Mutating an antibody Fv against galactose oxidase from Brevibacillus reuszeri

The target is galactose oxidase from Brevibacillus reuszeri, or possibly one domain of it, and the binder is an antibody Fv.

Target sequence: MELLGEVTSPEPEPEPEPEPTGDHTLLVIKMISGLEKEFDLTSTEVDTFIDWYNNRADGRGKETYMFEKDMKGPFTARKDYVAFSKIQSFEVMEYSK

Starting binder: VH: QVQLVQSGAEVKKPGSSVKVSCKASGYRITYFNLHWVRQAPGQGLEWMGWIYPKYGDTQYNEKFKGRVTITADKSTSTAYMELSSLRSEDTAVYYCARYQFGFSYWGQGTTVTVSS VL: DIQMTQSPSSLSASVGDRVTITCKASQNIGSLLAWYQQKPGKAPKSLISSASVLQSGVPSRFSGSGSGTDFTLTISSLQPEDFATYFCQQQNIAPKTFGQGTKVEIK

Predicted structure:
């Protein structure tokens, strides 16, 4: 299945970190409440989230991270905010193709 | 599974340097900050600094600034902590730890003994 | 730097006792507080993150509470394997300081 808050699978062998491809990536965040949030992101967007996570873990940056969501219904904007202290784990799952 | 495996024990003389390694497996070392923490005999835990291996960014506890250098080699998935100008009070067990939801993954520790 | 003060420094208790350890931060850290267990000769083991989130594989007799500056680790029914020193750590800002530790000894 997937790994806790890390690469989508264990490294099968030691090798340099591959460059992001720009393909679609599913980010799944498990909140301490038990709620799971899913975001379909580019590699660049995932890297931005991970950089935020690490900066906040260092005591820098904002407590919340904002994801933009697709428009639905009568809304003019949809944004989802996730608080660092409320994240239990996350997974990064890359799509083929 | 995530593992952090550290280099073996060291005995050093005052004024010398020590470089402790921490090899990461089970994840891409570039994805998370790696921290160093030490513990003198019979004492509490003391945070030394971190590295973000993706960019090589570091931050050090001011207590150790100028004497500690933390580096990482992405190609070997290994982080290093070098402490220079060693003193007897630097005798401690040195740990690497990866942050993810707290310091959930720790190396086994490396004992460094500084004596004449 | 944020100072972390644990109480008590040590305690003795019997198997089955409820044990409470407190940790006080010198300034507001929100809920960014972790608890660790350390046995002699071993690396610390993460018990609790974010003040109250139990880590995987940690028995349910461990719980954490608090926010701001005052935090508590509770062991609801002490077991023989719970002999250890317990540390809190603030994770809000660097340096990510630890409390001085609390030794739990069995009577």
């Amino acid at each position: 299945m997937e790994l806790l808050g890390e690469v989508t699978s264990p490294e099968p062998e030691p090798e340099p970190e591959p460059e992001p491809t720009g393909d679609h990536t599913l980010l799944v965040i498990k909140m301490i409440s038990g709620l799971e949030k899913e975001f379909d992101l580019t590699s660049t967007e995932v890297d931005t989230f991970i950089d935020w996570y690490n900066n906040r873990a260092d005591g820098r940056g904002k407590e919340t991270y904002m994801f933009e969501k697709d428009m639905k219904g009568p809304f003019t904007a949809r944004k989802d905010y996730v608080a660092f202290s409320k994240i239990q784990s996350f997974e990064v799952m890359e799509y083929s193709k | 599974q995530v593992q952090l495996v550290q280099s073996g024990a060291e005995v050093k003389k005052p004024g010398s340097s020590v470089k402790v390694s921490c090899k990461a497996s089970g994840y891409r070392i570039t994805y998370f900050n790696l921290h160093w923490v030490r513990q003198a005999p019979g004492q509490g835990l003391e945070w030394m600094g971190w590295i973000y291996p993706k960019y090589g960014d570091t931050q050090y506890n001011e207590k150790f600034k100028g004497r500690v250098t933390i580096t990482a080699d992405k190609s070997t998935s290994t982080a290093y902590m070098e402490l220079s100008s060693l003193r007897s009070e630097d005798t401690a067990v040195y740990y690497c730890a990866r942050y993810q939801f707290g310091f959930s993954y720790w190396g086994q520790g490396t004992t460094v003994t500084v004596s004449s | 730097d944020i100072q972390m003060t644990q109480s008590p420094s040590s305690l003795s208790a019997s198997v089955g006792d409820r044990v409470t350890i407190t940790c006080k931060a010198s300034q507001n850290i929100g809920s960014l507080l972790a608890w660790y267990q350390q046995k002699p000769g071993k690396a610390p083991k993460s018990l609790i993150s974010s003040a109250s989130v139990l880590q995987s594989g940690v028995p349910s007799r461990f719980s954490g509470s608090g926010s701001g500056t005052d935090f508590t680790l509770t062991i609801s029914s002490l077991q023989p394997e719970d002999f250890a020193t317990y540390f809190c750590q603030q994770q809000n800002i660097a340096p990510k300081t630890f409390g001085q530790g609390t030794k739990v000894e069995i009577k």

The site considered here includes a helical face running from target Asp47 to Asp58, a short helical segment at Phe84 and Ser85, and a strand from Gln88 to Glu94. Numbering is sequential along each chain and follows no antibody scheme. All structures and binding effects below are computed, and none is measured.

Step 1. If heavy-chain Tyr99Lys is engineered into CDR-H3, the target is predicted to find the binder a looser partner. Neither this variant nor the starting design has a reliable modelled pose, so contacts cannot explain the loss. Tyrosine stays.

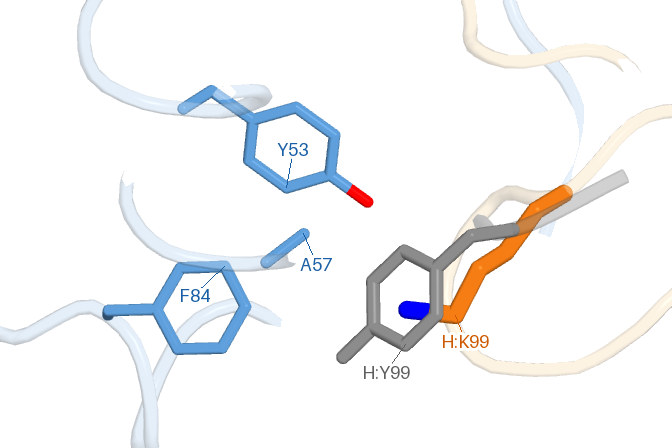
Heavy-chain Tyr99Lys is shown with target Tyr53, Ala57 and Phe84, with the old side chain gray, the new one orange and target residues blue. In every panel, a dashed line is a polar contact in that particular model; some don't hold up in repeat predictions, and the text doesn't count them.

Step 2. After heavy-chain Phe32Tyr/Phe101Tyr, the binder is expected to show rough parity in affinity with the running best. The mutations add a hydroxyl to one ring in CDR-H1 and another in CDR-H3, but the pose remains uncertain and neither is kept.

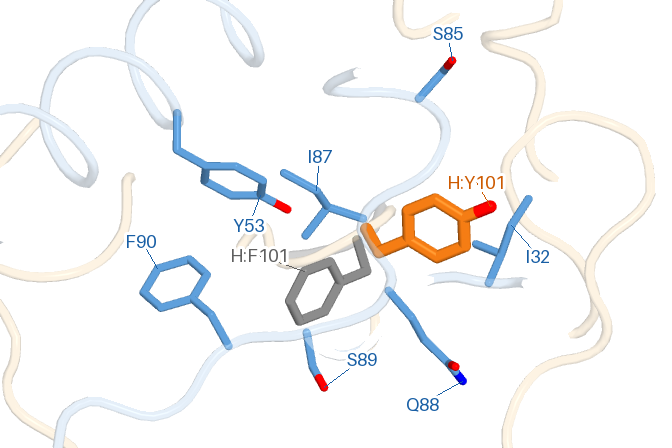
Heavy-chain Phe101Tyr is shown with target Tyr53 and Ile87 to Phe90.

Step 3. Owing to heavy-chain Asn33Tyr, the modelled complex weakens. A large ring replaces a small amide in CDR-H1, though without a dependable pose the cause is unknown. Asparagine stays.

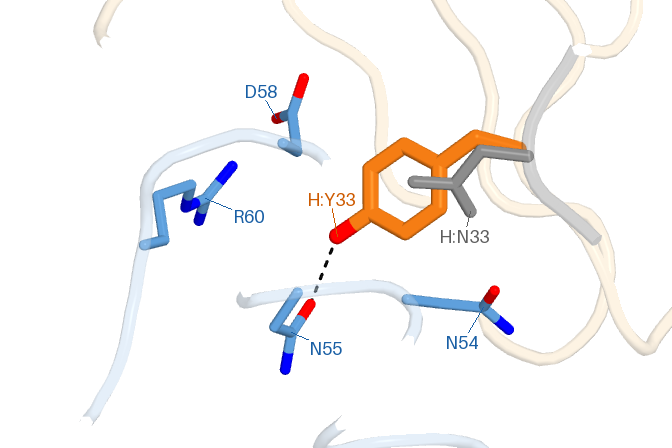
Heavy-chain Asn33Tyr is shown with target Asn54, Asn55, Asp58 and Arg60.

Step 4. With heavy-chain Gln100Glu/Phe101His in CDR-H3, the target is predicted to find a tighter partner. A well-defined pose appears for the first time. Heavy-chain Glu100 rests against target Ser89 and hydrogen-bonds to the backbone of Phe90. Heavy-chain His101 packs among target Tyr53, Phe84 and Ile87, hydrogen-bonding to Tyr53 and to the backbone of the other two. A ring with polar nitrogens plausibly suits this mix of hydrophobic side chains and exposed backbone, but neither mutation can be credited alone. Both are carried forward.

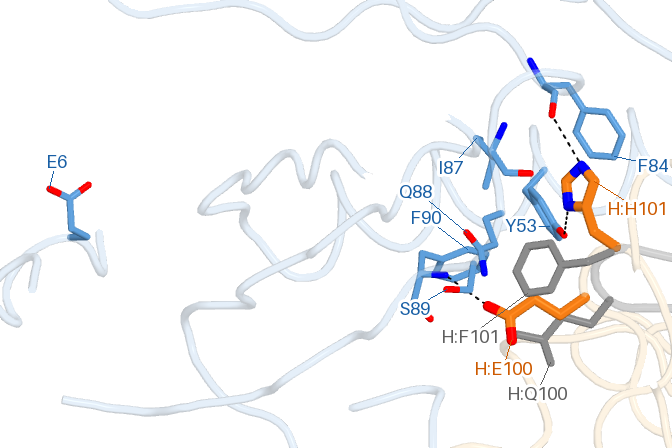
Heavy-chain Gln100Glu/Phe101His is shown with target Tyr53, Phe84 and Ile87 to Phe90.

Step 5. After heavy-chain Phe32Val, the binder shows a predicted loss in affinity relative to the running best. The phenylalanine lies against target Phe90, and with valine the pose becomes uncertain again. Valine is probably too short to replace that aromatic contact, so the ring stays.

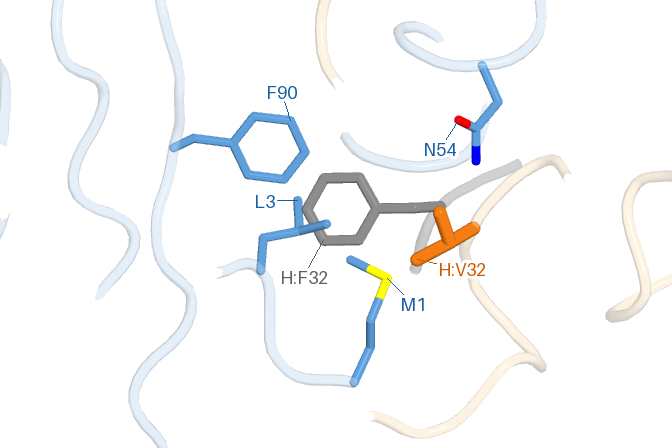
Heavy-chain Phe32Val is shown with target Met1, Leu3, Asn54 and Phe90.

Step 6. Owing to heavy-chain Trp50Tyr, the modelled complex strengthens. In CDR-H2, tryptophan only leans on target Asp58, whereas tyrosine also hydrogen-bonds to it, as suits a hydroxyl beside a carboxylate. The pose shifts too, bringing light-chain Leu32 against target Phe84, so the gain may have several sources. The mutation is kept.

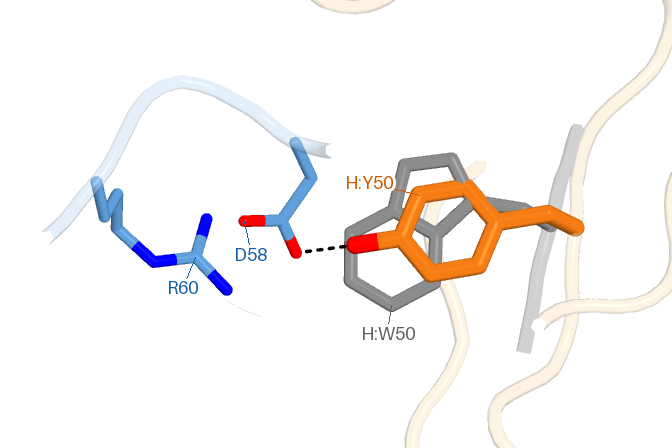
Heavy-chain Trp50Tyr is shown with target Asp58 and Arg60.

Step 7. If light-chain Ser50Phe is introduced into CDR-L2, the binder is expected to be a looser partner. Serine only grazes target Ser85, while phenylalanine packs against it, and light-chain Lys96 gains a salt bridge to target Asp58. However, heavy-chain Glu100 loses its bond to target Phe90, and light-chain Leu32 leaves target Phe84. The added bulk seems to displace more valuable contacts, and serine stays.

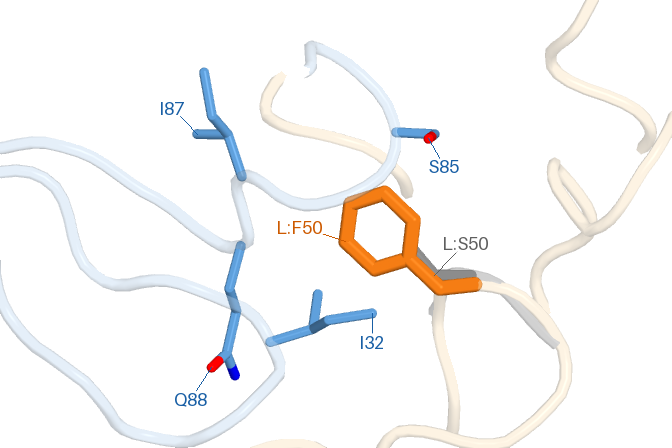
Light-chain Ser50Phe is shown with target Ile32, Ser85, Ile87 and Gln88.

Step 8. After light-chain Ala94Ser, the binder shows a predicted gain in affinity over the running best. Alanine in CDR-L3 scarcely reaches target Asp58, but serine hydrogen-bonds to it, apparently supplying a donor with little extra bulk. Heavy-chain Asn33 also gains a bond to the backbone of target Asn54. The mutation is carried forward.

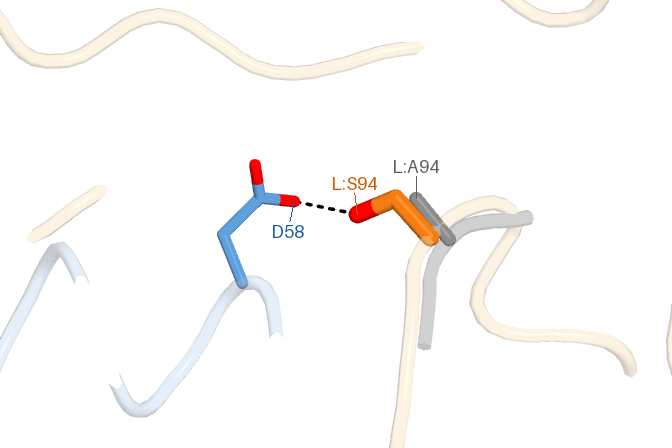
Light-chain Ala94Ser is shown with target Asp58.

Step 9. Owing to light-chain Asn92Leu, the modelled complex weakens sharply. Both side chains in CDR-L3 merely skim target Arg56 to Gly59, so local contacts do not explain the drop. Elsewhere, despite new contacts with target Tyr53 and Asp58, heavy-chain Tyr99 parts from target Tyr53 and Phe84, and heavy-chain Glu100 from target Ser89. The harm may therefore be indirect. Asparagine stays.

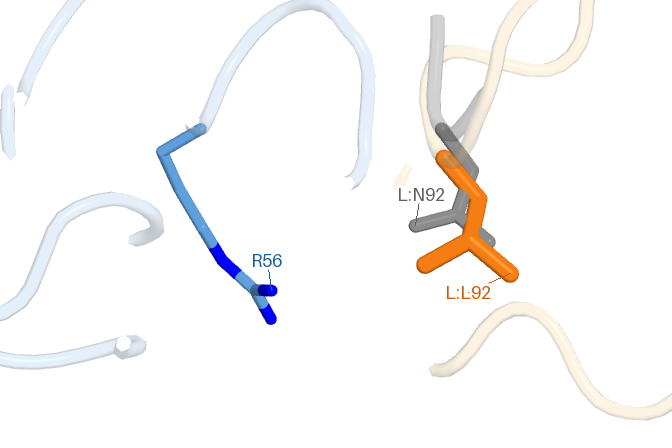
Light-chain Asn92Leu is shown with target Arg56.

Step 10. With heavy-chain Asn33His, the target is predicted to find a looser partner. Asparagine makes two hydrogen bonds with target Asn54, while histidine touches Asn54 and Asp58 but makes neither bond. Heavy-chain Tyr52 gains a bond to target Asn54, and heavy-chain Tyr99 loses target Phe84. Together with step 3, this suggests that a ring fits here less well than the small amide, which is retained.

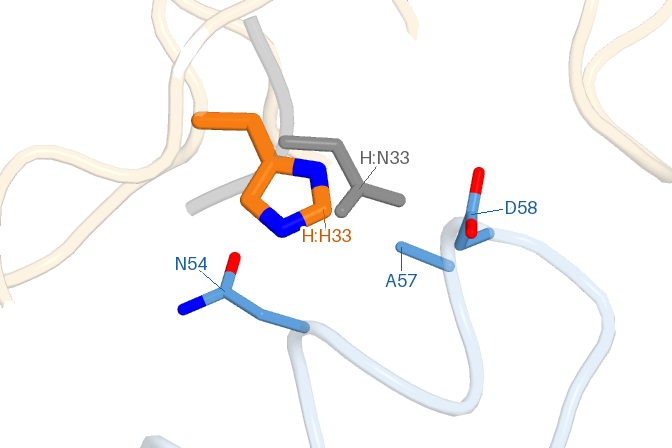
Heavy-chain Asn33His is shown with target Asn54, Ala57 and Asp58.

Step 11. After light-chain Leu32Phe, predicted affinity falls below that of the running best. Leucine in CDR-L1 sits against target Phe84, whereas phenylalanine lies on Arg56 and Gly59 instead. New contacts include a salt bridge from light-chain Lys96 to target Asp58, but heavy-chain Tyr99, Glu100 and His101 each lose an interaction with target Tyr53 or Phe90. The larger ring appears to unseat CDR-H3, and leucine stays.

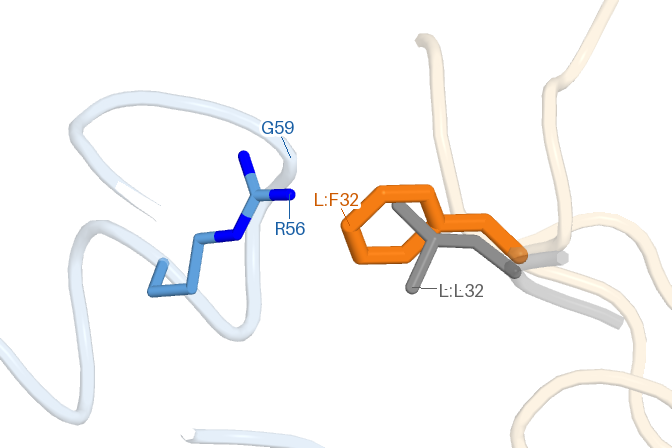
Light-chain Leu32Phe is shown with target Arg56 and Gly59, with the old binder laid onto the new pose.

Step 12. Owing to heavy-chain Gly102Ser, the modelled complex weakens greatly. Neither residue contacts the target consistently, yet heavy-chain His101 loses its bond to the backbone of target Phe84, and heavy-chain Phe32 leaves target Tyr53. Glycine probably permits a CDR-H3 shape that a side chain hinders, and it is retained.

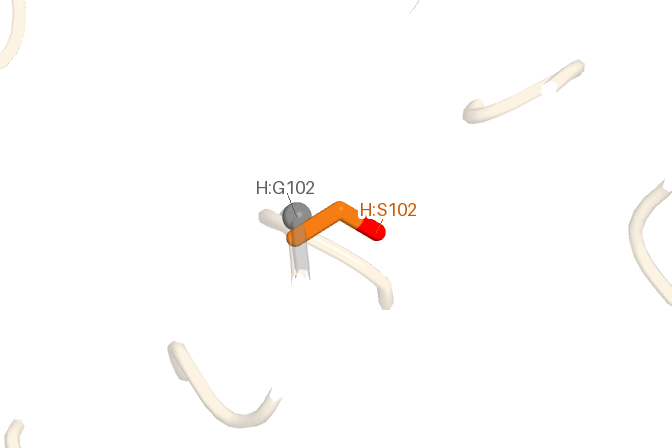
Heavy-chain Gly102Ser is shown, with no target residue close enough to draw.

Step 13. If light-chain Val53Ile is engineered into CDR-L2, the target is expected to find an essentially unchanged partner. Both branched side chains rest on target Ile32 and Gln88, so the extra carbon seems to add little. Valine stays.

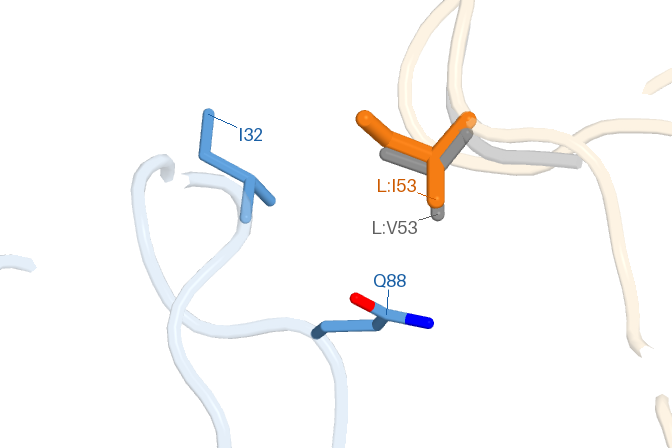
Light-chain Val53Ile is shown with target Ile32 and Gln88.

Step 14. After heavy-chain Tyr55Lys, the binder shows a predicted gain in affinity. Tyrosine in CDR-H2 touches and hydrogen-bonds to target Asp51, and lysine forms a salt bridge with it instead. Heavy-chain Tyr52 also gains contact with target Ile50, and heavy-chain Lys54 with target Asp47. Positive charge likely complements this acidic end of the helix. The mutation is kept.

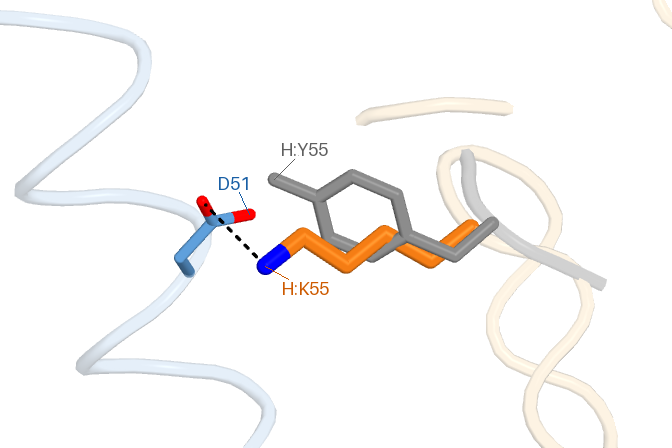
Heavy-chain Tyr55Lys is shown with target Asp51, with the old binder laid onto the new pose.

Step 15. Owing to light-chain Asn92Leu/Ile93Lys, the modelled complex weakens. Both positions remain at the fringe of the site near target Gly59, and the lysine makes no salt bridge with target Asp58. The pose shifts, adding some heavy-chain contacts but detaching heavy-chain Tyr31 from target Glu94 and heavy-chain Glu100 from target Ser89 and Phe90. The loss is smaller than in step 9, but the running best has changed, so the lysine's role is unclear. Neither mutation is kept.

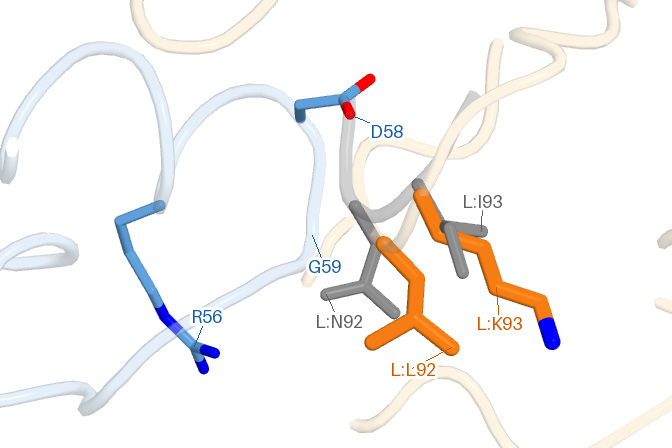
Light-chain Asn92Leu/Ile93Lys is shown with target Arg56, Asp58 and Gly59.

Step 16. With light-chain Gln91Gly, the binder is predicted to be a looser partner. Glutamine and glycine alike only brush target Ala57, yet heavy-chain Tyr31 and Glu100 lose the same strand contacts as in step 15. The glutamine may help support the binding loops, and it stays.

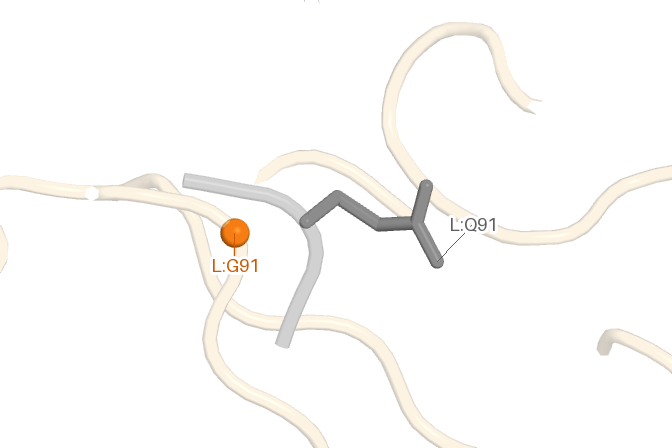
Light-chain Gln91Gly is shown, with no target residue close enough to draw.

The best design overall is that of step 14, carrying heavy-chain Trp50Tyr/Tyr55Lys/Gln100Glu/Phe101His and light-chain Ala94Ser. It is predicted to bind far better than the start, through a confidently modelled interface.

Final binder: VH: QVQLVQSGAEVKKPGSSVKVSCKASGYRITYFNLHWVRQAPGQGLEWMGYIYPKKGDTQYNEKFKGRVTITADKSTSTAYMELSSLRSEDTAVYYCARYEHGFSYWGQGTTVTVSS VL: DIQMTQSPSSLSASVGDRVTITCKASQNIGSLLAWYQQKPGKAPKSLISSASVLQSGVPSRFSGSGSGTDFTLTISSLQPEDFATYFCQQQNISPKTFGQGTKVEIK

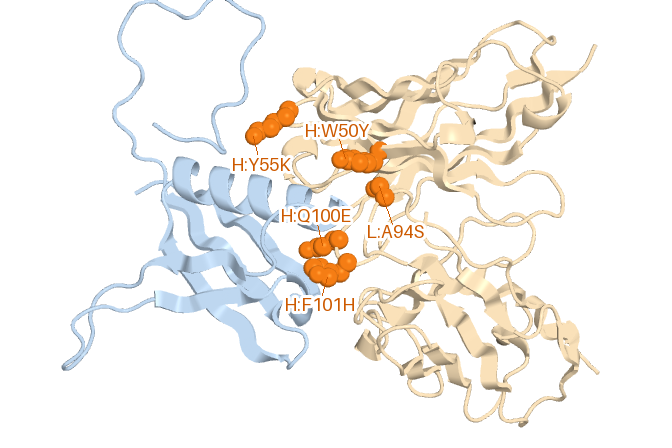
The whole final complex is shown with the target pale blue, the binder pale orange and the side chains that differ from the start as orange spheres.

The predictions favor a binder that grips helix and strand together. Around target Tyr53, Phe84 and Phe90 they favor rings, supplied by heavy-chain Phe32, Tyr99 and His101, with heavy-chain Glu100 bonding to the strand backbone and light-chain Leu32 against target Phe84. Target Asp58 is best served by hydroxyls at heavy-chain 50 and light-chain 94, and target Asn54 by the small amide of heavy-chain Asn33. Target Asp47 and Asp51 are matched by heavy-chain Lys54 and Lys55, while heavy-chain Arg28 and Tyr31 hold target Glu94.

The predictions disfavor rings at heavy-chain 33, phenylalanine at light-chain 32 or 50, and replacement of heavy-chain Gly102 or light-chain Gln91 and Asn92, although these last three hardly meet the target. New contacts at the edge of the site are not expected to compensate for disturbing the hold of CDR-H3.